Client: My target is the J domain of chaperone protein DnaJ 1 from Aquifex aeolicus. The site spans helices and a loop, and the binder is an antibody Fv.

Target: DYYEILGVNRDATKEEIKKAYRKLVRIYHPDINPDPSAQEKFKEINEAYHVLIDDERRSEYDAIL

Starting binder: VH: QVELVQSGAEVKKPGESLKISCKGSGYTFTLYAIGWVRQAPGKGLEWMGEINPIVDVSEYSPSFQGQVTISADKSISTAYLQWSSLKASDTAMYYCARLYAPGDPMLYWGQGTLVTVSS VL: DIALTQPASVSGSPGQSITISCTGTSSDPDFLDRLSWYQQHPGKAPKLMIYEVSKRPSGVSNRFSGSKSGNTASLTISGLQAEDEADYYCSSYDDDLGRFVFGGGTKLTVL

Folding the sequences together gives this model.
Amino acid sequence: DYYEILGVNRDATKEEIKKAYRKLVRIYHPDINPDPSAQEKFKEINEAYHVLIDDERRSEYDAIL
Amino acid sequence: QVELVQSGAEVKKPGESLKISCKGSGYTFTLYAIGWVRQAPGKGLEWMGEINPIVDVSEYSPSFQGQVTISADKSISTAYLQWSSLKASDTAMYYCARLYAPGDPMLYWGQGTLVTVSS
Amino acid sequence: DIALTQPASVSGSPGQSITISCTGTSSDPDFLDRLSWYQQHPGKAPKLMIYEVSKRPSGVSNRFSGSKSGNTASLTISGLQAEDEADYYCSSYDDDLGRFVFGGGTKLTVL
């Protein structure tokens, strides 16, 4: 799930989510990590961040867990 | 070659609106955040905030929250800084800069946009 | 409450080495780990000279070096040249606030 992808708890604050995102981007960004498998990880990280950083999208996601 | 080109200098009066731009080229625009930095005349650099265009998330320094709007148009690789009602104290040079992610060092900078607000 | 403090000015003669300090107020031992230095000539955009305390971007002279000790980072410019006369800013990223913090800047004068 998105919480596992970012490596944060389900009760993570927005600031914890941002911090996790920043760390993962530095590892998997295509200009930093040329490994083709890193590109797929980078897409997953961005999808997770897009949903979890917005209160409404996060609430909708949590409802289907 | 990575390039950030900002819109031209502006001379405005207090109360007027303004939107200045920062167009990125030579890279995939949506893979990077764009930050905005203010420098009042004779003063130091101040972080204003940033936008992550892939997720359309803007973040602001507390001093600038509610004072400006940071946005982007992915279709033309352009970030914006916008005021609804300028004040004389908004007179400054405004730079955009590219980051890998929020918090990374700023290797690539725009040339700056001078905004002058005088009555 | 997080700040980076720099001296207002420093000066040196051509050929000398000078050091610009940047002292953090954070109790976080890792706050300075992401410290960068920017050079700015009048009317120009800042230029990244050092990142992650001591790393130089491609194209930056090895006359520029960075270090830290405790809560103070240092930019050292060896073999000082007239074109080094500029304003220098340190910056780091405050993970707790999610924001960059800039020092107040140091004017370097080459006499």

Consultant: All structures and binding effects here are computed, not measured. HC and LC mark the binder's heavy and light chains, each numbered sequentially; unprefixed residues are the target's. Each variant builds on the best design so far, the parent.

Client: HC Pro102 rests on Arg22, and HC Asp104 forms a salt bridge with Arg26. If HC P102S + HC D104T were the only difference from the parent, would binding remain the same?

Consultant: No, predicted binding increases greatly, making this the parent. HC Ser102 keeps Arg22 and adds a backbone hydrogen bond with Arg26, while HC Thr104 has no steady contact. Removing proline may let the loop settle better.

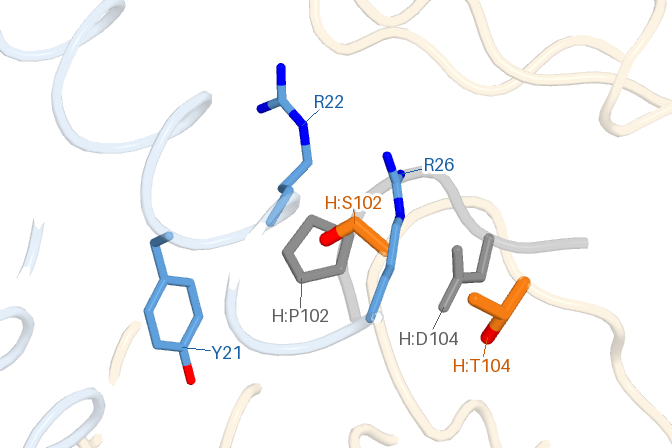
HC P102S + HC D104T near Tyr21, Arg22 and Arg26, with old side chains gray, new ones orange and target residues blue. In every panel, a dashed line is a polar contact in that particular model; the text follows the consensus of the predictions, so the two can differ.

Client: HC Asn52 hydrogen-bonds to Tyr21, and HC Ser102 meets Arg22 and Arg26. Is HC N52Y + HC S102E likely to harm binding?

Consultant: Yes, it is predicted to be very harmful. No reliable bound arrangement emerges, so contacts cannot explain why.

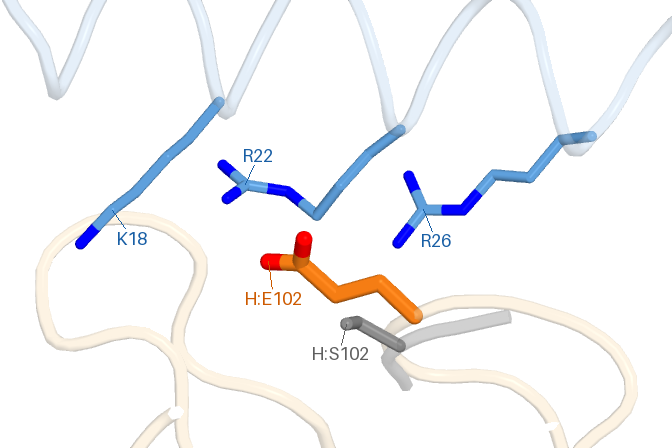
HC S102E overlaid on the parent's pose, near Lys18, Arg22 and Arg26.

Client: HC Ile54 touches Asn46, and HC Glu59 touches Lys18. Does HC I54L + HC E59Y bind more tightly than the parent?

Consultant: No, modelled binding is much weaker. Both contacts persist, and HC Tyr59 hydrogen-bonds to Tyr49. Losing negative charge beside Lys18 may outweigh that gain.

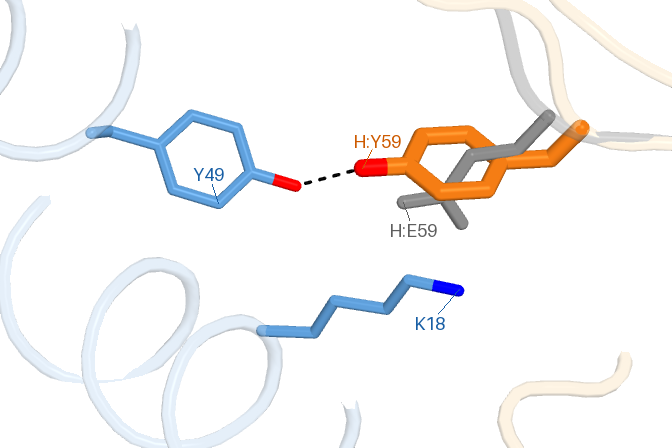
HC E59Y with Lys18 and Tyr49.

Client: HC Tyr100 lies against His29 and Ile32, while LC Asp95 pairs with Arg22 and Arg26. Would HC Y100H + LC D95E hurt the binder's grip?

Consultant: Yes, it is predicted to weaken. LC Glu95 keeps both salt bridges, but HC His100 disengages and HC Leu31 leaves Phe42, suggesting lost packing is the cost.

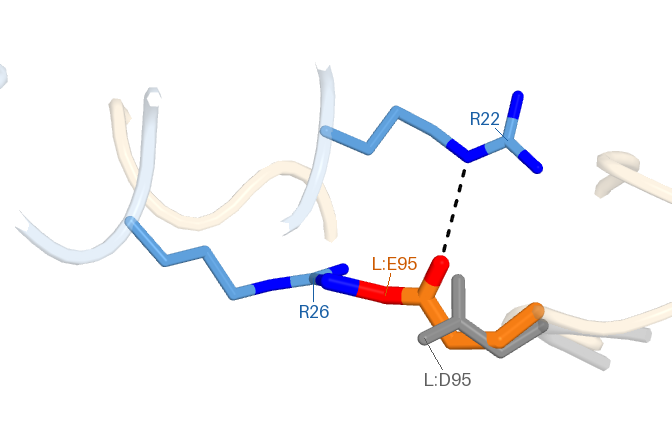
LC D95E with Arg22 and Arg26.

Client: HC Ala33 has no steady contact, and HC Tyr100 meets His29 and Ile32. Should I expect HC A33W + HC Y100T to boost binding?

Consultant: Yes, a boost is predicted, and this becomes the parent. HC Trp33 reaches Tyr21 and Val25, plausibly covering nonpolar helix surface that alanine cannot. HC Thr100 retains both loop contacts and adds a backbone hydrogen bond with His29.

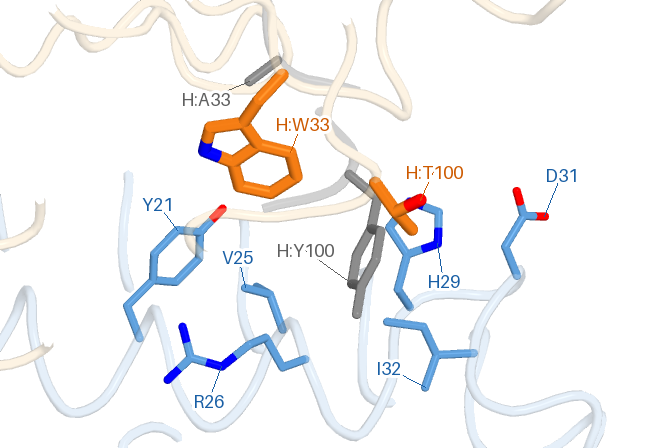
HC A33W + HC Y100T near Tyr21, Val25, His29 and Ile32.

Client: HC Trp33 covers Tyr21 and Val25, and LC Tyr93 leans on Arg22. Is binding preserved in HC W33A + LC Y93F?

Consultant: No, computed binding is reduced. LC Phe93 still meets Arg22, but HC Ala33 loses the helix contacts, and packing elsewhere thins. The missing tryptophan seems the likelier cause.

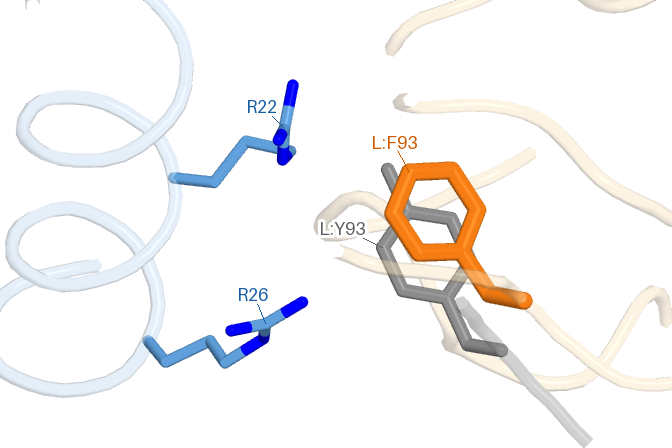
LC Y93F with Arg22 and Arg26.

Client: HC Asn52 hydrogen-bonds to Tyr21, while HC Pro105 has no steady target partner. With only HC N52I + HC P105A changed, would binding stay the same?

Consultant: No, it is predicted to increase, giving a new parent. HC Ile52 only grazes Tyr21, and HC Ala105 stays uninvolved. The benefit may be indirect: HC Trp33 and HC Glu50 engage Arg22, and HC Val55 gains a backbone hydrogen bond with His50, although HC Thr100 releases His29.

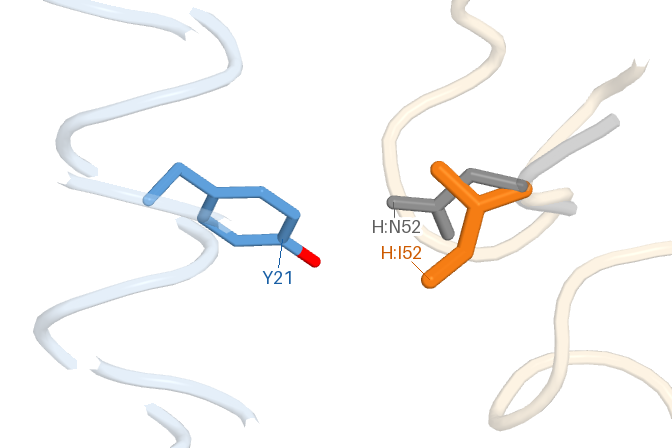
HC N52I beside Tyr21.

Client: HC Val55 sits against Asn46, Tyr49 and His50, and HC Leu99 brushes Arg22. Is HC V55P + HC L99T likely to be harmful?

Consultant: No, it is predicted to be neutral, so the parent stays. HC Thr99 loses a marginal contact, while HC Pro55 keeps valine's partners, probably because it is similarly compact.

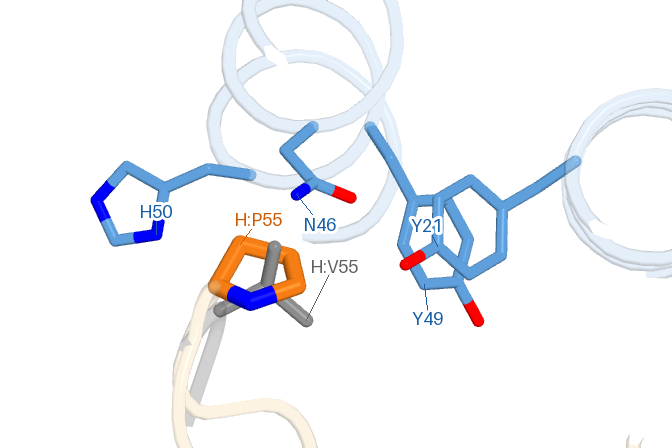
HC V55P with Tyr21, Asn46, Tyr49 and His50.

Client: LC Arg34 sits near the like-charged Arg26, and LC Val53 has no steady contact. Does LC R34Y + LC V53A bind more tightly?

Consultant: No, predicted binding is essentially unchanged, and neither replacement is kept. LC Tyr34 packs against and hydrogen-bonds to Arg26, while LC Ala53 remains uninvolved. The contacts don't explain why relieving repulsion brings no gain.

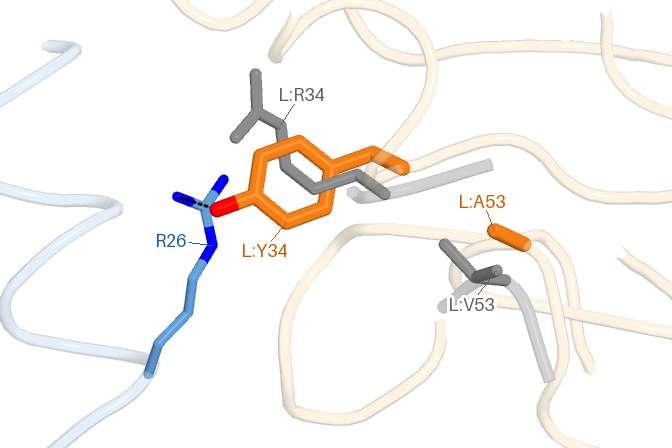
LC R34Y + LC V53A, shown with Arg26.

Client: HC Trp33 covers Tyr21, Arg22 and Val25, while LC Gly98 skims Lys18. Would HC W33P + LC G98D hurt the grip?

Consultant: Yes, modelled binding weakens. LC Asp98 touches Lys18 and pairs with Arg22, but HC Pro33 loses its hold on the helix. The added salt bridge apparently cannot replace the ring's packing.

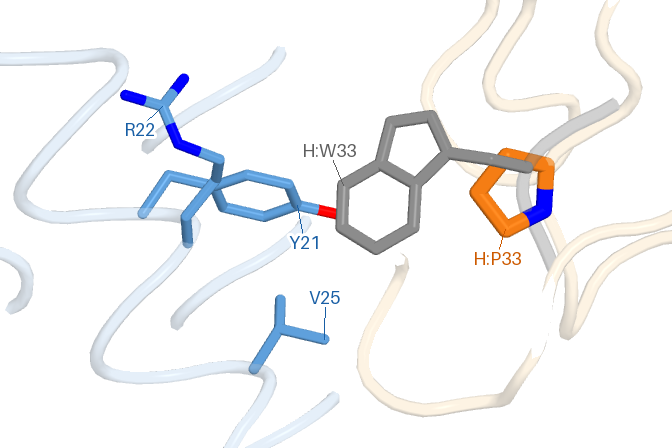
HC W33P with Tyr21, Arg22 and Val25.

Client: HC Val55 meets Asn46, Tyr49 and His50, and HC Ala101 meets His29 and Ile32. Should I expect a boost from HC V55Y + HC A101Y?

Consultant: No, expect a steep decline. HC Tyr101 adds Arg26, but HC Tyr55 loses Tyr49 and the His50 hydrogen bond, and HC Trp33 leaves Val25. The larger rings may displace neighboring contacts.

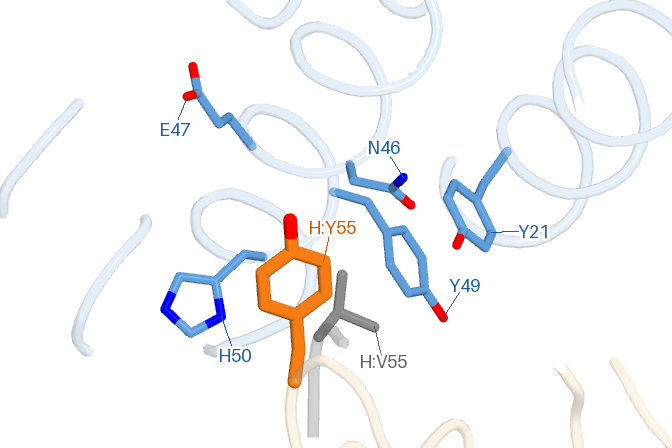
HC V55Y near Asn46, Tyr49 and His50.

Client: LC Leu97 and LC Gly98 both just reach Lys18. Is binding preserved in LC L97Y + LC G98W?

Consultant: No, it is predicted to fall. LC Trp98 lies against Glu15 and Lys18, LC Tyr97 has no steady contact, and HC Val57 loses Ile53. Extra bulk may shift the binder.

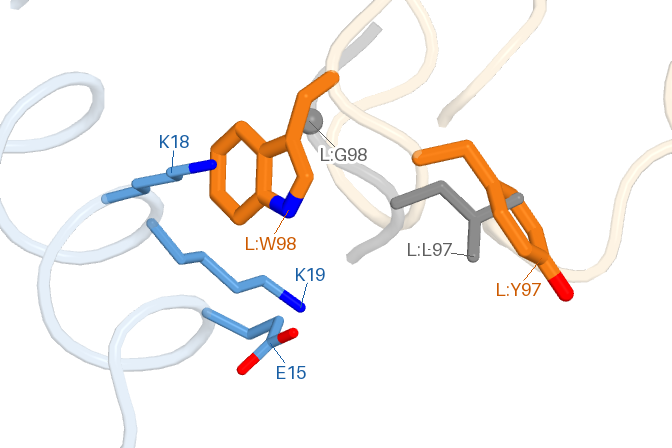
LC L97Y + LC G98W with Glu15, Lys18 and Lys19.

Client: HC Ile52 grazes Tyr21, and HC Gly103 makes a backbone hydrogen bond with Arg22. If HC I52L + HC G103F were the only difference, would binding remain the same?

Consultant: No, computed binding decreases. HC Leu52 packs against Tyr21, and HC Phe103 against Arg22, Val25 and Arg26. Yet Arg22 loses that hydrogen bond and its contacts with HC Trp33 and HC Glu50, suggesting the ring intrudes on this network.

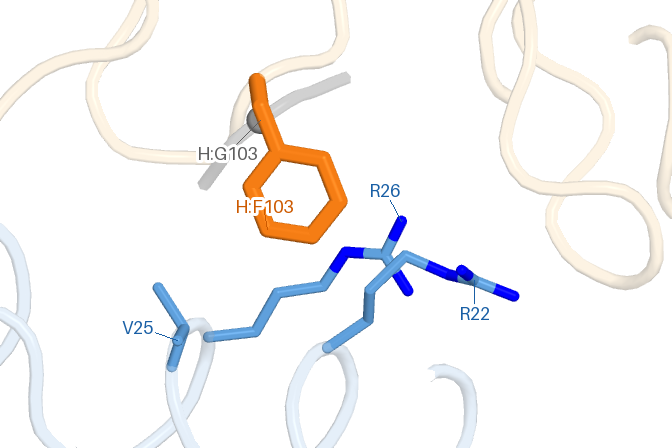
HC G103F with Arg22, Val25 and Arg26.

Client: HC Ile52 lightly touches Tyr21, and HC Ser102 now only brushes Arg26 and Ile32. Is HC I52M + HC S102W likely to be harmful?

Consultant: No, the prediction is neutral, and the parent stands. HC Met52 remains marginal, while HC Trp102 packs against Arg26 and Ile32, with a backbone hydrogen bond to Arg26. Packing lost elsewhere at Asn46 and His50 may offset this.

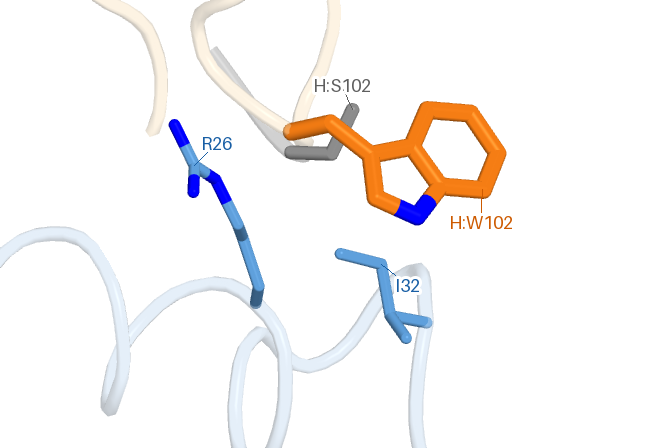
HC S102W with Arg26 and Ile32.

Client: HC Glu50 holds Arg22 by a salt bridge, and HC Gly103 by a backbone hydrogen bond. Does HC E50Q + HC G103E bind more tightly?

Consultant: No, predicted binding is far weaker. HC Gln50 scarcely reaches Arg22, which pairs with HC Glu103 and HC Glu59 instead, and HC Trp33 cedes Val25 to HC Glu103. Where the charge sits seems to matter.

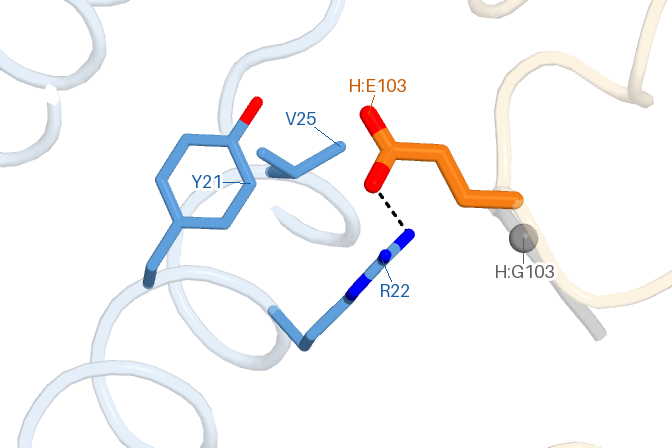
HC G103E with Tyr21, Arg22 and Val25.

Client: HC Trp33 rests on Tyr21, Arg22 and Val25, and LC Asp95 pairs with Arg26. Would HC W33A + LC D95F hurt the grip?

Consultant: Yes, it is predicted to weaken sharply. HC Ala33 loses the helix contacts, and LC Phe95 touches Arg22 and Arg26 without balancing their charge. The two losses probably compound.

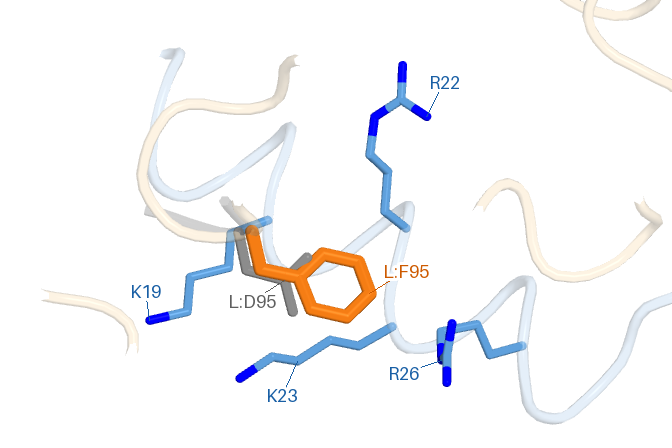
LC D95F with Lys19, Arg22, Lys23 and Arg26.

Client: Which design comes out best overall?

Consultant: The one carrying HC A33W + HC N52I + HC Y100T + HC P102S + HC D104T + HC P105A. It is predicted to bind far better than the start, with a confidently modelled interface.

Final binder: VH: QVELVQSGAEVKKPGESLKISCKGSGYTFTLYWIGWVRQAPGKGLEWMGEIIPIVDVSEYSPSFQGQVTISADKSISTAYLQWSSLKASDTAMYYCARLTASGTAMLYWGQGTLVTVSS VL: DIALTQPASVSGSPGQSITISCTGTSSDPDFLDRLSWYQQHPGKAPKLMIYEVSKRPSGVSNRFSGSKSGNTASLTISGLQAEDEADYYCSSYDDDLGRFVFGGGTKLTVL

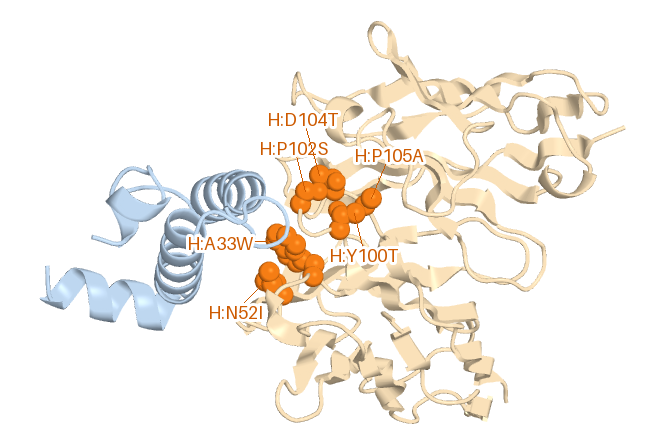
The final complex, with the target pale blue, the binder pale orange and side chains that differ from the start as orange spheres.

Client: What does this target want from a binder?

Consultant: The predictions favor tryptophan at HC 33 over Tyr21, Arg22 and Val25, with well-placed acids along that basic helix: HC Glu50 for Arg22, HC Glu59 for Lys18, LC Asp95 for Arg26 and LC Asp96 for Lys19. HC Gly103 and LC Tyr93 also hydrogen-bond to Arg22.

Aliphatic HC Ile54, HC Val55 and HC Val57 cover Asn46, Tyr49, His50 and Ile53, while HC Leu31, HC Tyr32 and HC Ala101 hold the target's loop. Both variants that remove a proline from HC CDR3 fare better, though replacements come in pairs, so individual credit remains an inference.

The predictions argue against removing the tryptophan, neutralizing the acids tested, or adding bulk at HC 55, HC 101, HC 103 or LC 98. New contacts seem to offer little when they displace established ones.